# A minibinder against a thioesterase domain-containing protein

The target is a thioesterase domain-containing protein.

Target sequence: MPMRWGDMDAYGHINNVEIVRMLEEARIAAFGPPAGAGLPGIDPHVSLFNDVPQGTMALVVDHRIRYVKTLEYRNVPAAVQVWVGAVKGASFDIHYLVQDPVTGDDCVKASSHLAFVDEATGRVLRLTPEQKQLLEPFQERKEH

Starting binder: HHHHKRRFRFIVLIQKLPPVIDENGNELIVYQVTGYLIDEETGEIEESDTFLAYFDAKTGEELRSEPLGSYRRKHQ

All structures and outcomes here are computed predictions, and none has been measured at the bench.

## The N-terminal loop and the paired strand

The binder swap H4R is predicted to be harmless but no help, so the parent sequence stays. Loop residue H4 only grazes the target's R141, and the arginine finds no lasting partner.

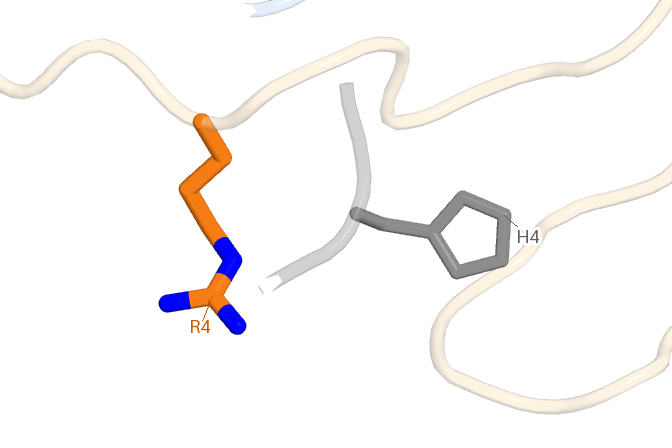
H4R, with the old side chain in gray overlaid on the new pose and the new one in orange; target residues, blue in close-ups, are too distant to appear. Only one of the repeated predictions is pictured each time, with dashes for its possible hydrogen bonds; the description keeps to bonds found in a majority of the models.

S48T comes out level in the prediction and is not kept. On strand 4, the serine rests against target H45, whereas threonine hardly reaches it. Binder F10 also loses its packing against target V82, at no apparent cost.

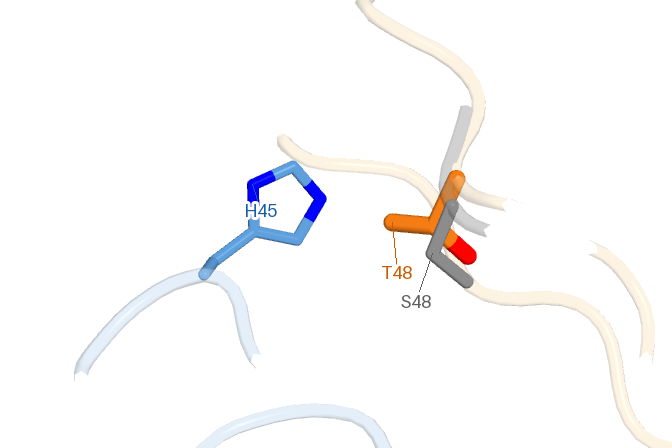
S48T beside target H45.

The double mutant I14S/E46S is expected to be a far weaker binder. On strand 1, I14 covers M22 and A26 of the target helix and pairs its backbone with target A78. Serine keeps none of this, and the pose shifts. On strand 4, S46 loosens the contact E46 has with target H45. Losing the hydrophobic isoleucine is the likelier cause, though the swaps are not tested separately.

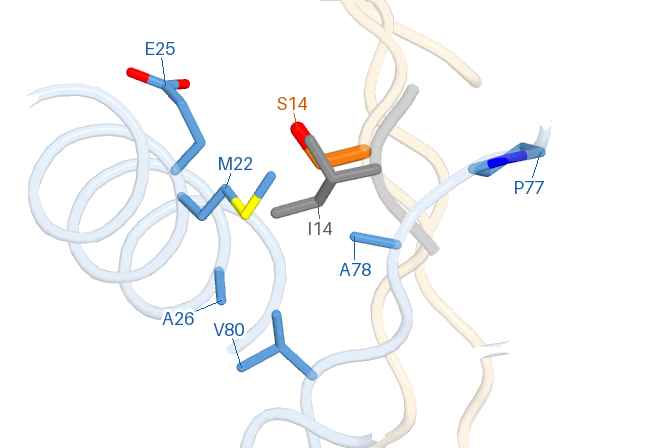
I14S with target M22, A26, A78 and their neighbors.

For K5R, the predicted effect is neutral. The loop's backbone hydrogen bond to target R141 fades to a glancing contact, which suggests that it contributes little.

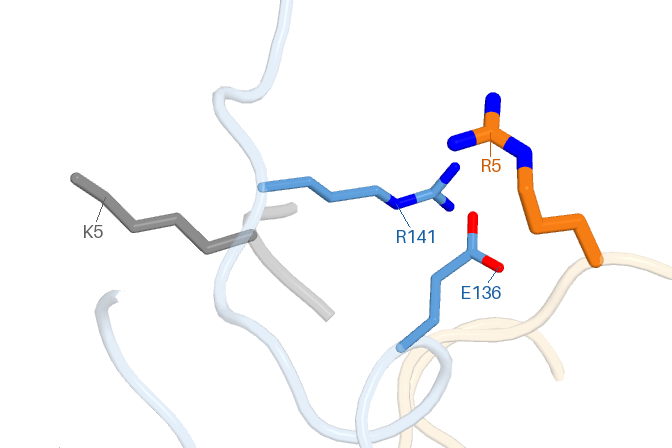
K5R near target E136 and R141, with the old binder overlaid on the new pose.

Y36R is predicted to be very harmful. The strand 3 tyrosine only brushes target H45, yet the mutant cannot be placed reliably on the target. So slight a contact does not explain the loss; the ring may instead support the binder's own fold.

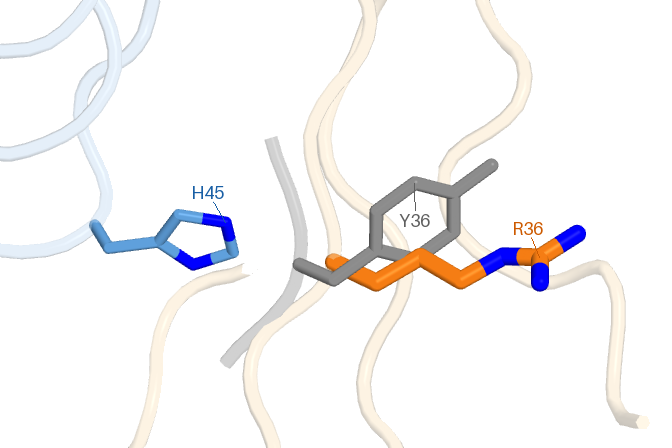
Y36R overlaid on the parent's pose, beside target H45.

L13A leaves predicted binding about where it is. On strand 1, leucine lies across target P77 and A79, while alanine reaches only P77. New contacts from binder H3 to target E143 and from binder Q15 to target V76 may compensate. The starting binder is still the parent sequence.

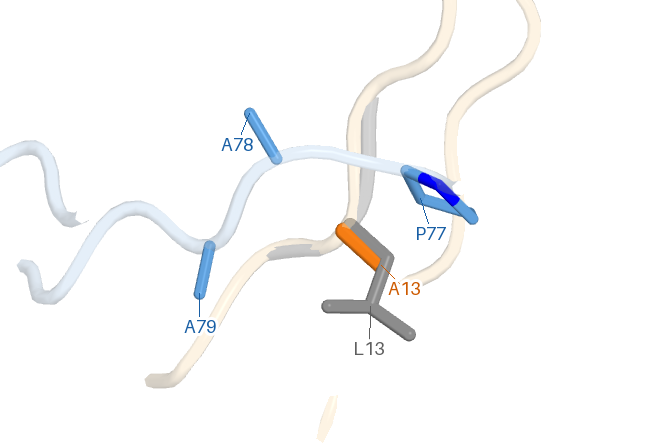
L13A with target P77, A78 and A79.

F10I is predicted to bind more tightly and becomes the parent sequence. This strand 1 position sits among target A30, H45, V82 and F138. Isoleucine keeps those contacts and the backbone pairing with V82, giving up target F31 and V46. Elsewhere, the backbone at binder G35 and Y36 gains hydrogen bonds to target H45, binder R6 reaches target Q139, and binder K16 stops packing against target E18. Perhaps the smaller hydrophobe lets strand 3 settle against the histidine.

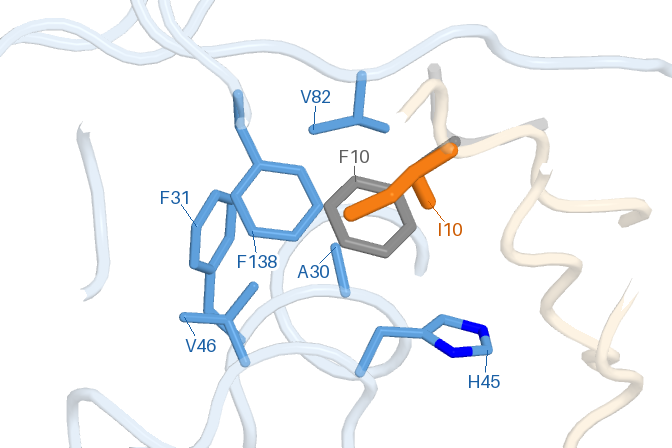
F10I among target A30, F31, H45, V46, V82 and F138.

## The rim and the face against the target helix

I29E comes out behind this new parent in the prediction. The strand 3 isoleucine lightly touches target D7 and R21, and glutamate holds neither. The pose shifts: binder R9 engages target Q81, while binder R7 trades its backbone bond with target P137 for a bond to Q139. Placing an acid near target D7 may be the trouble, but the contacts do not settle it.

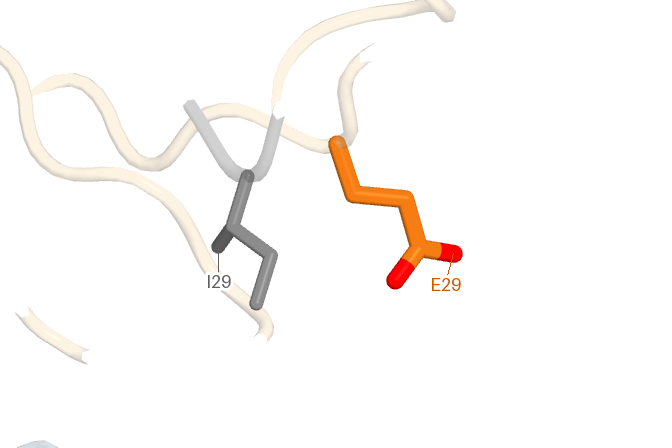
I29E with the old binder overlaid on the new pose and no target residue near enough to draw.

Together, R6P/Q15A make little predicted difference and are set aside. In the loop, proline loses target W83 but keeps F138 and Q139; on strand 1, alanine still meets target P77. Binder K16 and P18 pick up target W5 and M3, respectively, perhaps offsetting contacts lost at binder I14 and G35.

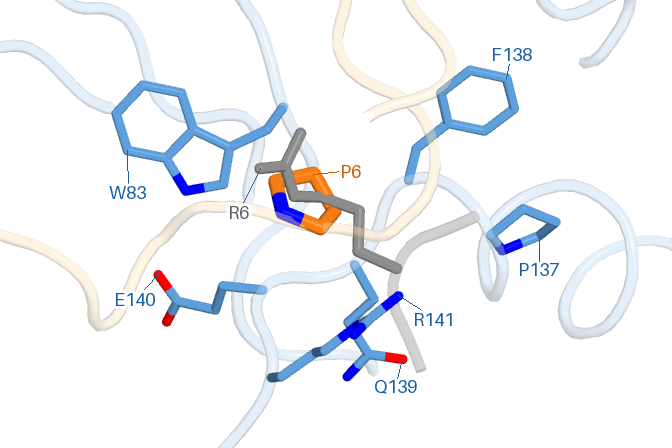
R6P with target W83 and P137 through R141.

With V12K, the predicted effect is strongly negative. From strand 1, V12 nestles against A26 and A29 of the target helix while its backbone pairs with target V80. Lysine retains these, reaches target A30 and even hydrogen-bonds to target H45, but the pose shifts and the N-terminal loop changes partners. A long, charged side chain probably fits poorly against this alanine-lined surface, whatever contacts it adds.

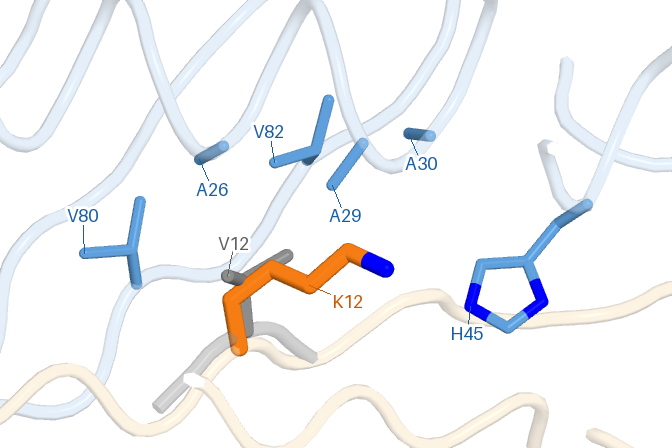
V12K among target A26, A29, A30, H45, V80 and V82.

R6Y/R9I is expected to bind about as well as the parent sequence, which stays. Tyrosine keeps the loop against target W83 and exchanges F138 and Q139 for E140. On strand 1, isoleucine drops only a faint contact with target Q81. Neither arginine looks essential.

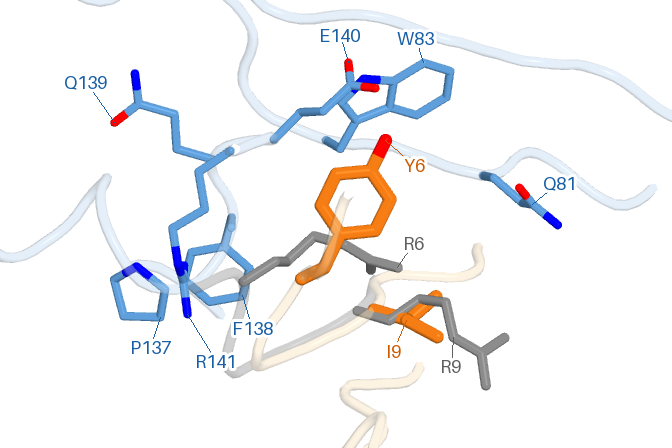
R6Y/R9I with target Q81, W83 and P137 through R141.

V12D falls far behind in the prediction. Where valine fits against target A26 and A29, aspartate leaves the complex without a dependable pose. As with lysine, the likely cost is stripping water from a charge to bury it in a nonpolar site.

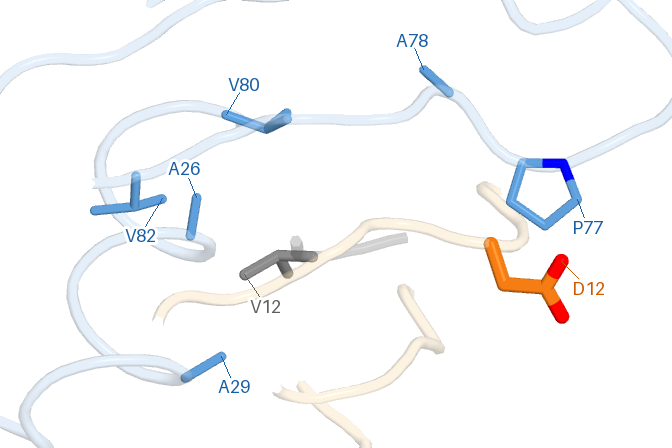
V12D overlaid on the parent's pose, with target A26, A29, V80 and their neighbors.

The A53G mutant is predicted to bind much more weakly. On strand 4, the alanine methyl leans on target E25. Glycine loses that contact, the pose moves, and binder R7 lets go of target P137. Glycine also favors strands poorly, so a looser sheet may contribute.

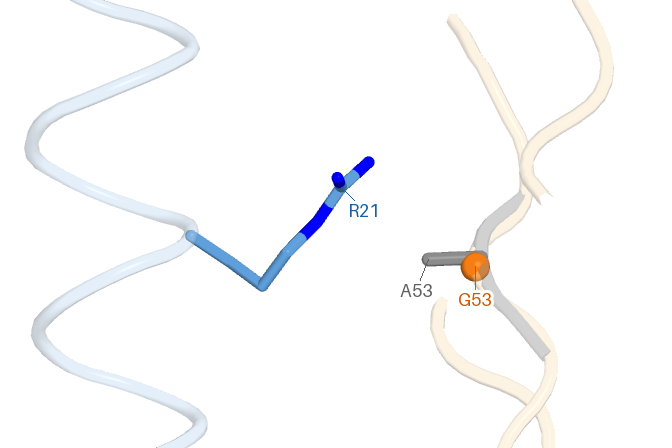
A53G near target R21, with the old binder overlaid on the new pose.

V33R is predicted to be harmless, without enough benefit to be kept. The strand 3 valine touches target E25; arginine adds a salt bridge to it and reaches target A29, while the N-terminal loop rearranges its contacts. The ion pair may only just repay the cost of accommodating a large charged group.

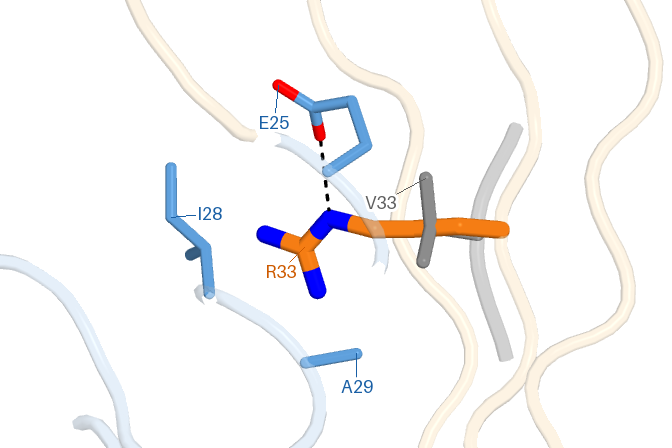
V33R with target E25, I28 and A29.

## Around the target's H45 loop and acidic patch

D49I is expected to be a stronger binder and joins F10I in the parent sequence. The strand 4 aspartate merely skims target G41 and I42, whereas isoleucine sits against target A29 and H45. A branched hydrophobe plausibly suits both the strand and this surface. The N-terminal loop adjusts too: binder K5 forms a salt bridge with target E136, and binder R7 bonds to target Q139 instead of P137.

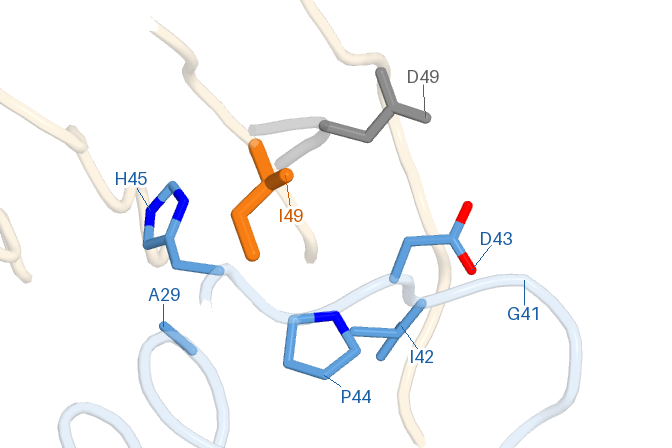
D49I with target A29 and G41 through H45.

The predicted effect of E47W is negative, and the swap is dropped. On strand 4, glutamate lies against target H45 and hydrogen-bonds to it. Tryptophan still touches the histidine and adds target P44, but bonds to the backbone of target D43 instead. Binder I10, G35 and Y36 all lose interactions with target H45, so the bulky ring seems to disrupt that network.

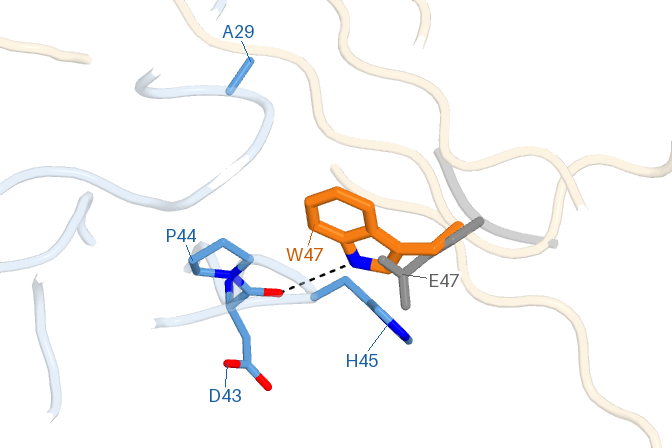
E47W with target A29, D43, P44 and H45.

L37K/E62R comes out ahead in the prediction, and both swaps are kept. On strand 3, lysine touches target H45 and F138 just as leucine does. Binder loop residue E62 sits close to the like charge of target E25, whereas arginine forms a salt bridge with it and lies along target I28. Binder S65 loses target L39. Turning repulsion into attraction is the natural explanation, although neither swap is tested alone.

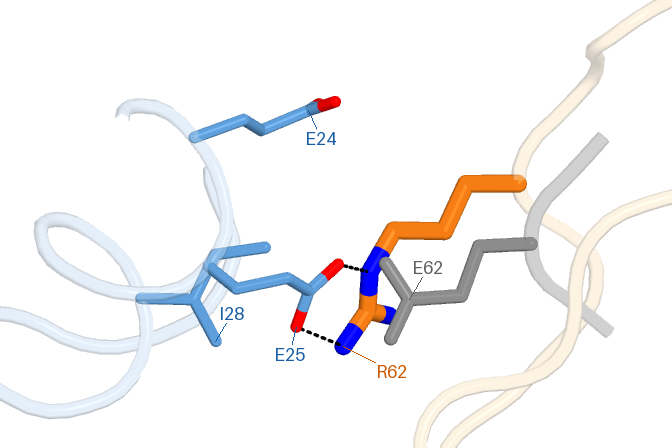
E62R with target E24, E25 and I28.

## What the target wants

The best design carries F10I/L37K/D49I/E62R. It is predicted to bind far more tightly than the start, with a confidently modelled interface.

Final binder: HHHHKRRFRIIVLIQKLPPVIDENGNELIVYQVTGYKIDEETGEIEESITFLAYFDAKTGERLRSEPLGSYRRKHQ

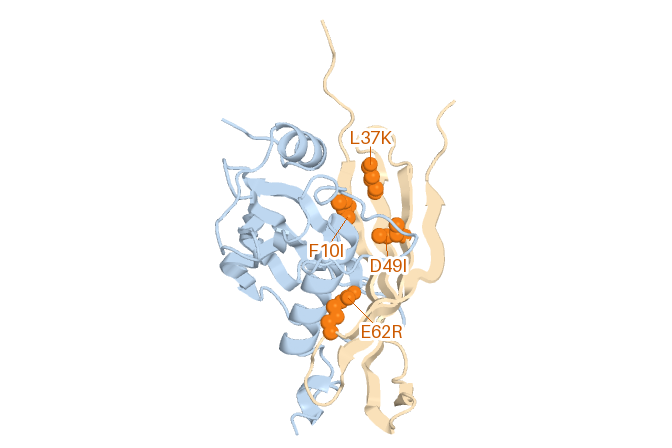
The final complex, with the target pale blue, the binder pale orange and the side chains of F10I/L37K/D49I/E62R as orange spheres.

The predictions favor a binder strand whose backbone at positions 10, 12 and 14 pairs with target V82, V80 and A78, and whose side chains there are branched hydrophobes: isoleucine, valine and isoleucine. Binder F8 extends this edge onto target P137 and F138.

Around target H45, they favor isoleucine at binder position 49, a hydrogen-bonding glutamate at 47 and a close approach by the backbone at 35 and 36. Opposite target E25, they favor alanine at 53 and probably a positive charge at 62, seen only alongside K37. A salt bridge from position 33 brings no clear predicted gain.

Binder positions 4 to 6, 9, 13, 15 and 48 tolerate the swaps tried. The predictions argue against a charge of either sign at 12, glutamate at 29, arginine at 36, tryptophan at 47, glycine at 53 and, less certainly, serine at 14.